Editing a nanobody against the Bantamvirus tail terminator

The target was the Bantamvirus tail terminator, or possibly one domain of it: MSETTRARSDRRLEFLSSLLVTGVAAANYWAVDIDEVTVDHGEHGIVYLSVTLGPLEPCDFEPKAITLGDIEGALNLVKLGEIEFFNPGYRREPTAARMKLLDETDGWDSDYDAWDADCILQIAMFGEIAYG

The starting nanobody, numbered sequentially like the target, was: QVQLVETGGGLVQAGGSLRLSCAASGNISSIVIMGWFRQAPGKQRELVAAILGGSATFYADSVKGRFTISRDNTKGSVYLQMNSLKPEDTAVYYCAAVEAGRRSLRYDYWGRGTQVTVSS

In silico complex, binder last:
């Protein structure tokens, strides 16, 4: 194993995996999870590395495997203010700042919910929030 | 709280089949993953198969092509069809479930297990 393949700690992997799967569960109004899930065993549990999402309505979009790297990319866009969304559950906290702290601490010093995870997943999938 | 109850274990000859069922009850709306684990005597518990809310699945290499996991989301039930059973599949099989989490996904709910014994 090269040092680049160990750039993510178990804590980082668990956080990204939880965000991915929480988003997939929240996305059932626009997507369906399909095919085989890529899984790895982390020090503290099982890590889900990618999930393939397809459309509920045929041909709305092409199915795509969403990886932990795609989730990281989406988080970067939000924390830099390139894509914005509002979460009514966090009315007093600017989303970019909250997601920055979330991303920098692997979820230990900030929170997210299913609303955030859905938005992040859409950004990972489409580069924008297309549903809801 | 979520309660999981396994059924369908037993004794079977090598090459045979069994179907395990797991009934879930309680506050099941937040369950995002259901899975089957197994533990043979003296060995660590291992993930055998898992299923997400749609149709996405995982199988351990040792069971791929022989076992099929399926889920009834309206009832919160999960099933494991085990075909072409081998003596190496002998273990206690546990149903387990994951609630949505903030930092990590953990199998926080476990059934009591059902014994599967495959004779040669």
């Amino acid at each position: 194993m090269s040092e680049t393949t160990r750039a993510r700690s178990d804590r980082r992997l668990e956080f990204l995996s939880s965000l991915l799967v929480t988003g997939v569960a929240a996305a059932n109004y626009w997507a369906v999870d399909i095919d085989e899930v890529t899984v790895d065993h982390g020090e503290h549990g099982i890590v889900y590395l990618s999930v393939t999402l397809g459309p509920l309505e045929p041909c709305d979009f092409e199915p795509k495997a969403i990886t932990l790297g795609d989730i990281e990319g989406a988080l970067n866009l939000v924390k830099l203010g390139e894509i914005e969304f509002f979460n009514p559950g966090y009315r007093r906290e600017p989303t970019a700042a909250r997601m920055k702290l979330l991303d920098e601490t692997d979820g230990w010093d900030s929170d997210y919910d299913a609303w955030d995870a859905d938005c992040i997943l859409q950004i990972a999938m489409f580069g924008e929030i297309a549903y809801g | 709280q979520v309660q999981l109850v396994e059924t369908g274990g037993g004794l079977v000859q090598a090459g045979g089949s069994l179907r395990l069922s797991c009934a879930a009850s309680g506050n099941i709306s937040s369950i995002v993953i259901m899975g089957w684990f197994r533990q043979a005597p003296g060995k660590q518990r291992e993930l055998v198969a898992a299923i997400l809310g749609g149709s996405a699945t995982f199988y351990a290499d040792s069971v791929k092509g022989r076992f099929t996991i399926s889920r009834d989301n309206t009832k919160g039930s999960v099933y494991l069809q085990m075909n072409s059973l081998k003596p190496e599949d002998t273990a206690v099989y546990y149903c387990a479930a994951v609630e949505a989490g903030r930092r990590s996904l953990r199998y926080d709910y476990w059934g009591r297990g059902t014994q599967v014994t495959v004779s040669s």

Every structure, gain and loss described here is a computed estimate, not a measurement.

1. The nanobody edits Thr57Ile in CDR2 and Gly101Gln in CDR3 gave a much poorer predicted binder than the starting design, which remained the reference. Thr57 had formed backbone hydrogen bonds with target Asp35 and Val37, whereas isoleucine only grazed Val37. Gln101 reached target Asp113 but lost glycine's bond to Ser18, and the nanobody's neighbouring Arg102 and Arg103 also lost backbone bonds. Either edit could have been responsible.

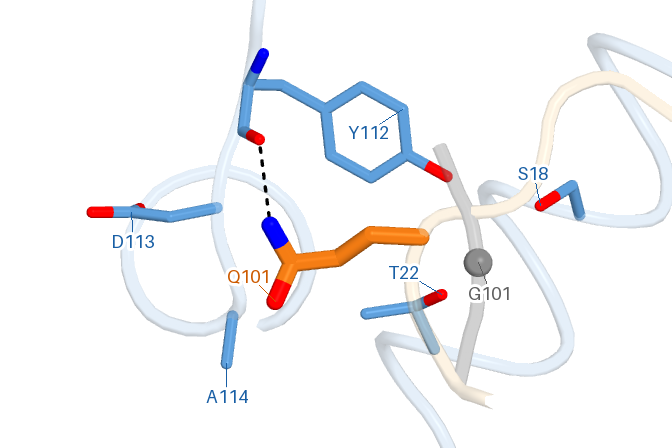
Gly101Gln is shown with target Ser18, Thr22, Tyr112, Asp113 and Ala114, with the old side chain gray, the new one orange and the target's residues blue. In every panel, a dashed line is a polar contact in that particular model; the text follows the consensus of the predictions, so the two can differ.

2. Together, Phe58His in CDR2 and Arg102Val in CDR3 were expected to help, and this design became the reference. Histidine kept phenylalanine's packing against target Val39 and added Ile46. Valine gave up the salt bridge to target Asp111, but its backbone bonded to Ser18 as well as Tyr112. The nanobody's Thr57 also gained hydrogen bonds to target Asp35. These additions may have outweighed the lost charge pair.

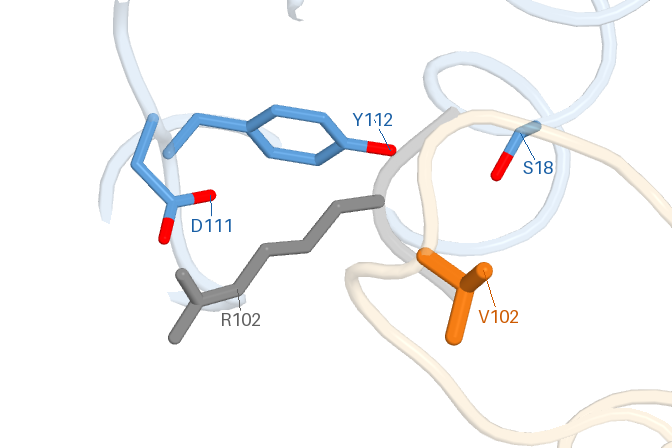
Arg102Val is shown with target Ser18, Asp111 and Tyr112.

3. Gly54Ser and Ser55Tyr, both in CDR2, were predicted to destabilize the complex greatly and were dropped. Both original residues had hydrogen-bonded to target Asp33. Ser54 found no lasting partner, Tyr55 merely packed against target Val32 and Asp33, and the nanobody shifted on the target. The added aromatic surface apparently could not replace those bonds.

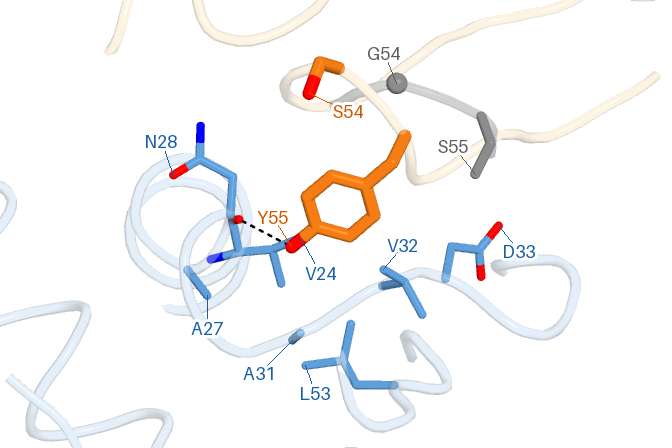
Ser55Tyr and Gly54Ser are shown near target Val24, Asn28, Val32 and Asp33.

4. With Gly53Tyr and Ser55Ile, the design ranked far below the reference. Gly53 had scarcely met the target, and tyrosine added packing and a hydrogen bond with target Asn28. Isoleucine, however, lost serine's bonds to target Asp33. As in step 3, this suggested that position 55 suits a small polar side chain.

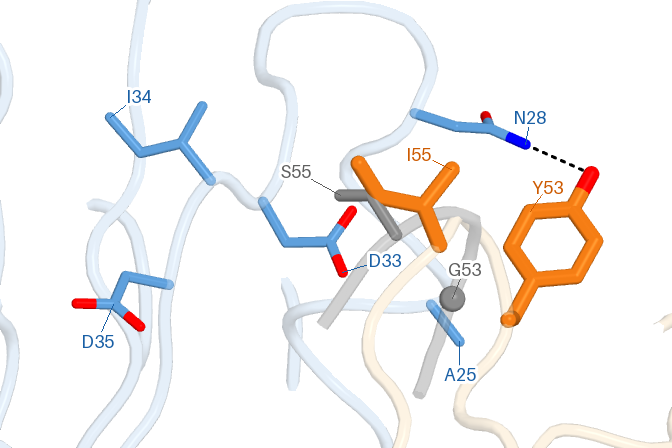
Ser55Ile and Gly53Tyr are shown near target Asn28, Asp33, Ile34 and Asp35.

5. The CDR3 edits Arg103Lys, Ser104Asp and Leu105Val were expected to hurt badly and were not kept. Lysine formed a salt bridge with target Asp111 but lost arginine's backbone bond to Phe15 and its packing on Trp108. Asp104 paired with target Arg11, yet put a negative charge beside Glu14, where serine had rested. Val105 still touched target Ser17 and Ser18 but lost a backbone bond to Glu14. The new salt bridges seemingly did not repay these costs.

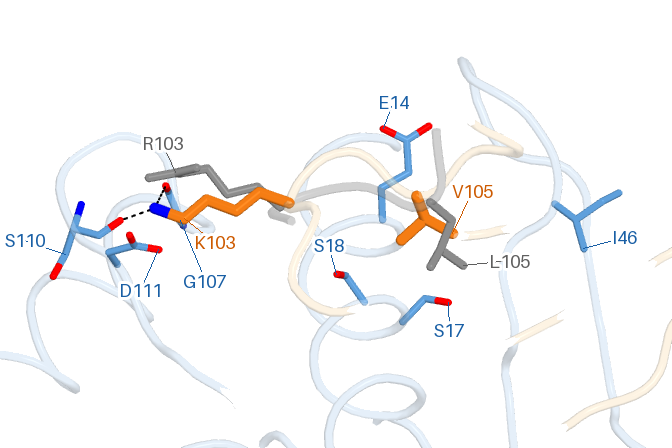
Arg103Lys and Leu105Val are shown near target Glu14, Ser17, Ser18, Gly107 and Asp111.

6. Leu52Pro in CDR2, combined with Gly101Lys, made the nanobody far less likely to bind, by the model, and the reference stood. Leu52 had lain against the hydrophobic target residues Val21, Tyr48 and Val51, and Gly101 had bonded to target Thr22. The variant could not be placed reliably, so its contacts were unknown. Proline might have removed that packing or distorted the loop.

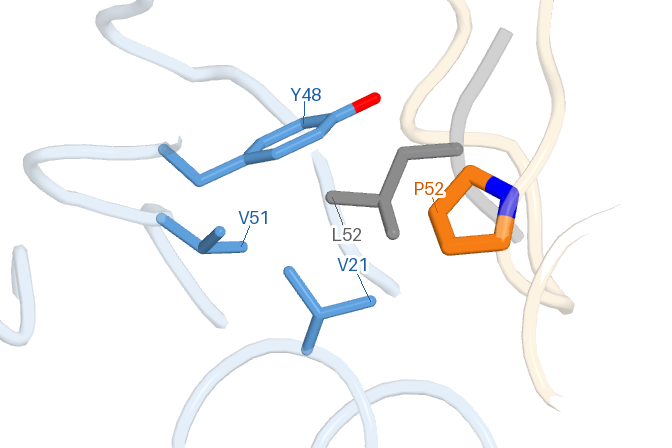
Leu52Pro is shown with target Val21, Tyr48 and Val51.

7. Pairing Gly101Lys with Leu105Asp produced a far poorer predicted binder, which was discarded. Lysine kept the backbone bond to target Thr22 and added packing on Tyr112 and a salt bridge to Asp111. Aspartate held none of leucine's contacts with target Glu14, Ser17, Ser18 and Val47. A short, charged group was probably ill suited to a site that had held a hydrophobic one near an acid.

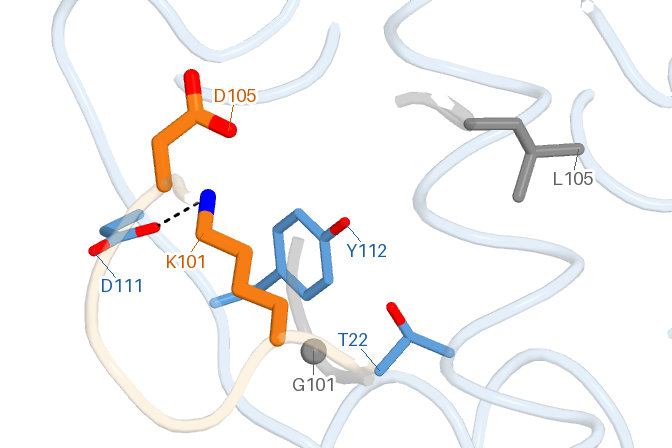
Leu105Asp and Gly101Lys are shown with target Thr22, Asp111 and Tyr112, the old binder laid onto the new pose.

8. Ile33Gly in CDR1 and Gly54Asn in CDR2 ranked much worse, leaving the reference unchanged. Isoleucine had packed against target Val21 and Tyr48, a contact that vanished with its side chain. Asn54 only brushed target Asp33, to which glycine had bonded. The nanobody moved, plausibly because it had lost a hydrophobic support.

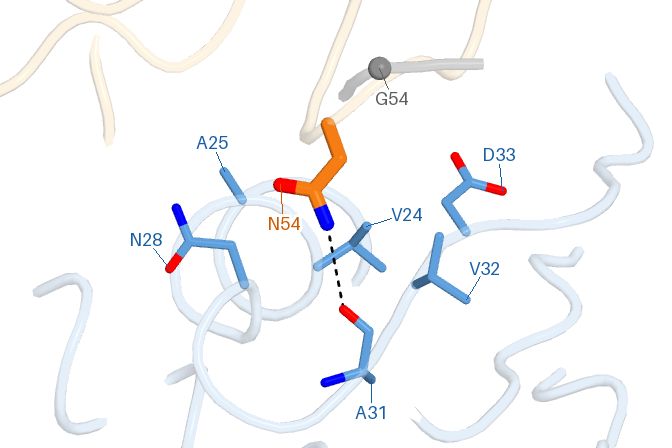
Gly54Asn is shown near target Val24, Asn28, Val32 and Asp33.

9. The CDR3 pair Leu105Phe and Tyr107Arg was expected to hurt severely and was rejected. Leu105 had fitted against target Ser17, Ser18 and Val47, while Tyr107 had lightly touched target His44. No dependable arrangement emerged for the variant, so contacts could not show whether the larger ring or the new charge was at fault.

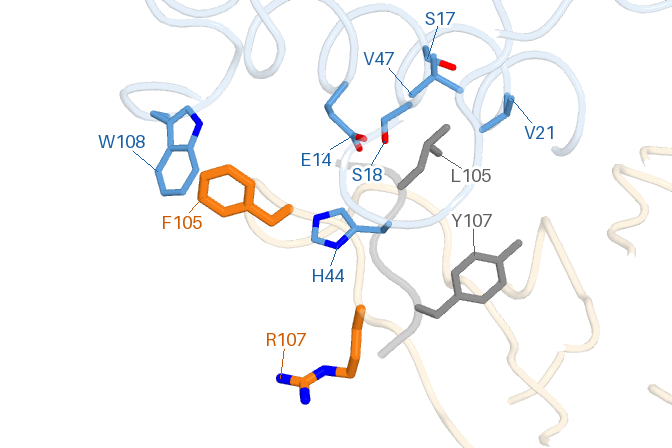
Leu105Phe and Tyr107Arg are shown near target Ser17, Ser18, His44 and Val47, the variant laid onto the earlier design's pose.

10. Gly54Tyr, Gly101Leu and Arg103Met were together predicted to destabilize the complex sharply, and the reference was retained. Tyr54 lost glycine's bond to target Asp33 and settled on nothing else. Leu101 kept the bond to target Thr22 and added packing there and on Tyr112, Asp113 and Ala114. Methionine still rested on target Trp108 but lost arginine's bonds to Phe15 and Gly107, suggesting that position 103 needed more than a long nonpolar chain.

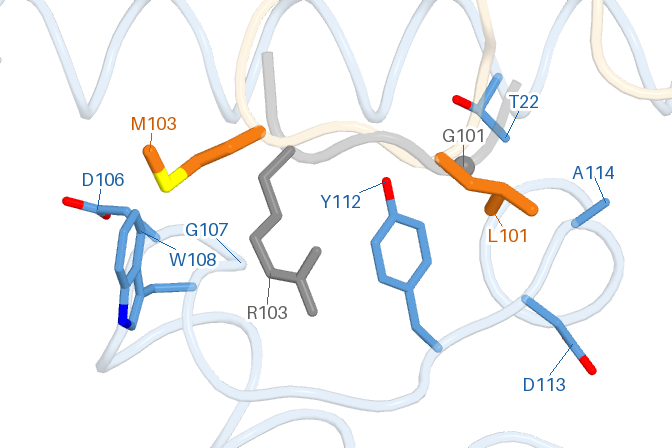
Arg103Met and Gly101Leu are shown near target Thr22, Gly107, Trp108 and Tyr112.

11. A design carrying Gly53Phe, His58Asp and Val102Arg ranked worse and was set aside. Phenylalanine added packing on target Asn28. Asp58 stayed on target Val39 and bonded to His41, but lost Ile46. Arg102 made the same backbone bonds as valine without regaining its salt bridge. The nanobody's Thr57 also lost bonds to target Asp35, so part of what step 2 had added was undone.

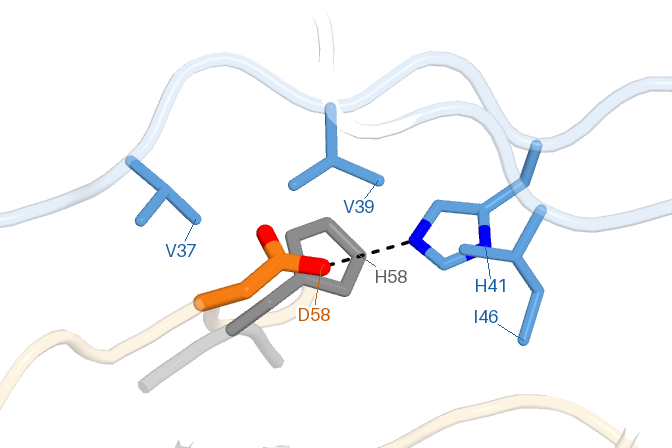
His58Asp is shown with target Val37, Val39, His41 and Ile46.

12. After Gly101Leu and Tyr107Ser, binding was far less likely, by the model, and neither edit was kept. Leucine preserved the backbone bond to target Thr22, while serine lost tyrosine's light contact with target His44. The nanobody shifted, and its Leu52 left target Val21 and Tyr48 for Asp33 and Val37. The small changes at the edited positions did not themselves explain so large a fall.

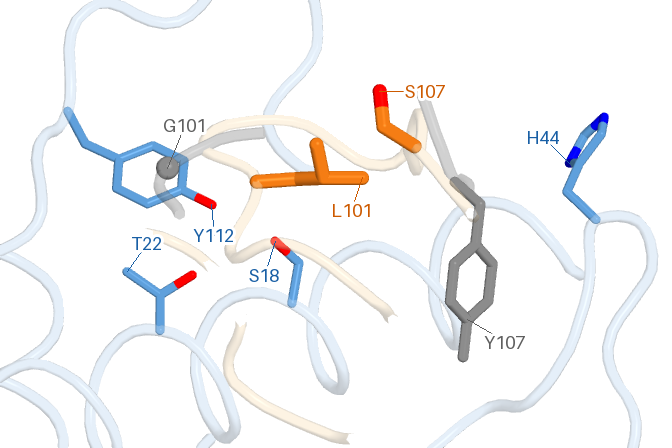
Gly101Leu and Tyr107Ser are shown with target Ser18, Thr22, His44 and Tyr112.

13. The CDR3 edits Ala100Pro and Tyr107Phe yielded a better predicted binder, which became the reference. Proline, like alanine, hardly touched target Thr22, though it may have stiffened the loop. Where tyrosine had only grazed target His44, phenylalanine formed a backbone bond with it and packed on Ile46. Removing the hydroxyl perhaps let the ring settle against that hydrophobic side chain, although the two edits were not tried separately.

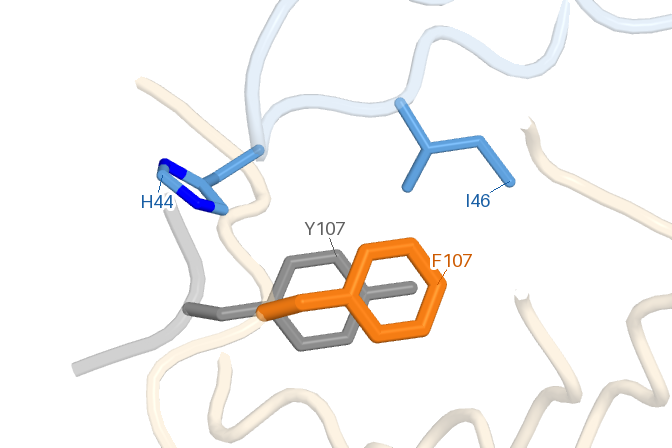
Tyr107Phe is shown with target His44 and Ile46.

14. Gly53Leu, Gly54Tyr and Val102Arg were predicted to stabilize the complex and were carried forward as the new reference. Leu53 made only light contacts. Tyr54 kept glycine's backbone bond to target Asp33 and added packing on Asn28, Val32 and Asp33. Arg102 kept valine's hold on target Tyr112 and restored the salt bridge to Asp111. Neither the tyrosine in step 10 nor the arginine in step 11 had made these added contacts, so their value probably depended on the surrounding residues.

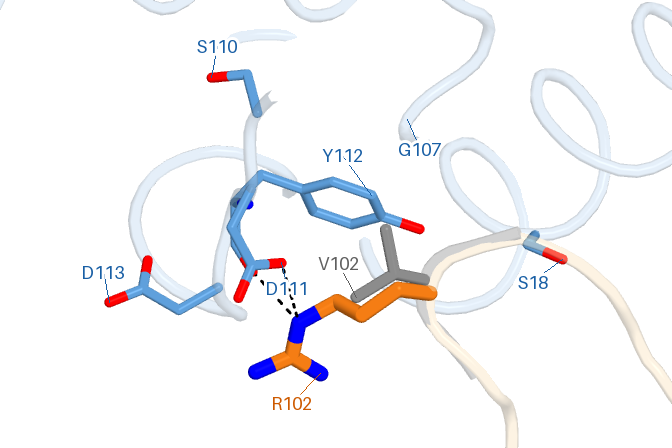
Val102Arg is shown near target Gly107, Asp111 and Tyr112.

15. Tyr54Asn with Pro100Tyr ranked far worse, and the reference stayed. Asparagine lost the ring's packing and the bond to target Asp33, and the nanobody's Ala56 lost its backbone pairing with the same residue. Tyr100 packed on target Thr22, Asp113 and Ala114, going well beyond proline's faint contacts, but this apparently did not offset the loosening of CDR2.

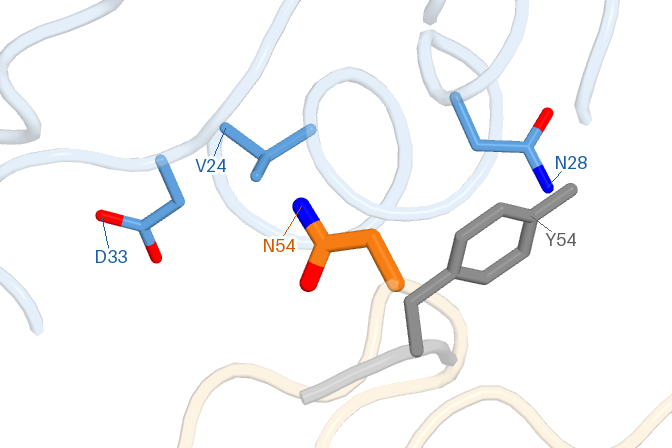
Tyr54Asn is shown with target Val24, Asn28 and Asp33, the old binder laid onto the new pose.

16. Leu53Ser and Thr57Asp were expected to hurt greatly and were dropped. Serine, like leucine, made little contact. Aspartate lost threonine's backbone bonds to target Asp35 and Val37 and sat loosely near Glu36, where like charges may have repelled. Because isoleucine had lost the same bonds in step 1, the simpler inference was that threonine helped keep this backbone aligned.

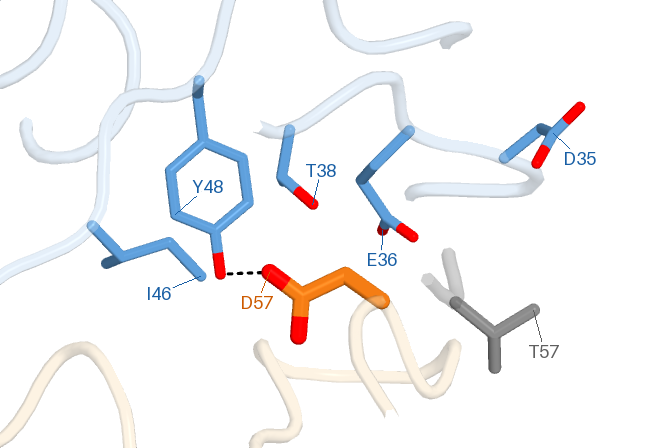
Thr57Asp is shown near target Asp35, Glu36, Thr38 and Tyr48.

The best design came from step 14 and was a far better predicted binder than the start, with a confidently modelled interface. It carried Gly53Leu, Gly54Tyr, Phe58His, Ala100Pro and Tyr107Phe, with Arg102 restored.

Its sequence was: QVQLVETGGGLVQAGGSLRLSCAASGNISSIVIMGWFRQAPGKQRELVAAILLYSATHYADSVKGRFTISRDNTKGSVYLQMNSLKPEDTAVYYCAAVEPGRRSLRFDYWGRGTQVTVSS

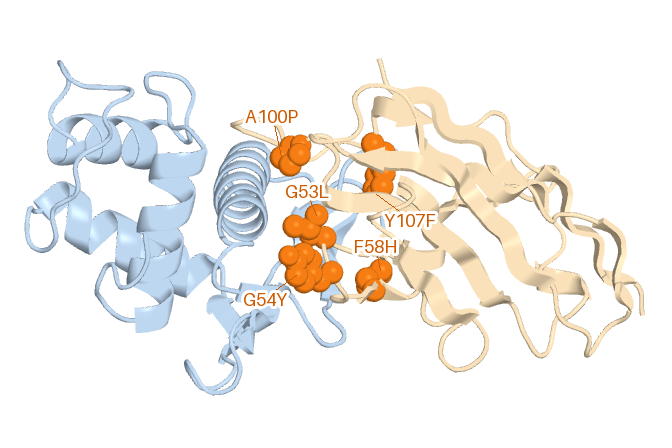
The whole final complex is shown with the target pale blue, the binder pale orange and the side chains that differ from the start as orange spheres.

Because edits always came in groups, the preferences at single positions remain inferences. The predictions favor a CDR2 whose backbone pairs with the target from Asp33 to Val37, using small residues at 55 and 56 and threonine at 57. Beside these, the nanobody's Tyr54 can cover target Asn28 and Val32, and its His58 suits target Val39. The hydrophobic patch around target Val21 and Tyr48 calls for aliphatic side chains, supplied by the nanobody's Ile33 and Leu52.

In CDR3, the predictions favor Arg103 against target Gly107 and Trp108, Leu105 against target Ser17, Ser18 and Val21, and Phe107 against target Ile46. Position 102 accepts valine or arginine, the latter able to pair with target Asp111. Glycine is the safest choice at 101, since every design replacing it ranked far worse, even when it gained contacts there. The changes to avoid are bulk at 55, loss of the aliphatic side chains at 33, 52 and 105, acids facing target Glu14 or Glu36, and new side-chain contacts that come at the cost of backbone hydrogen bonds.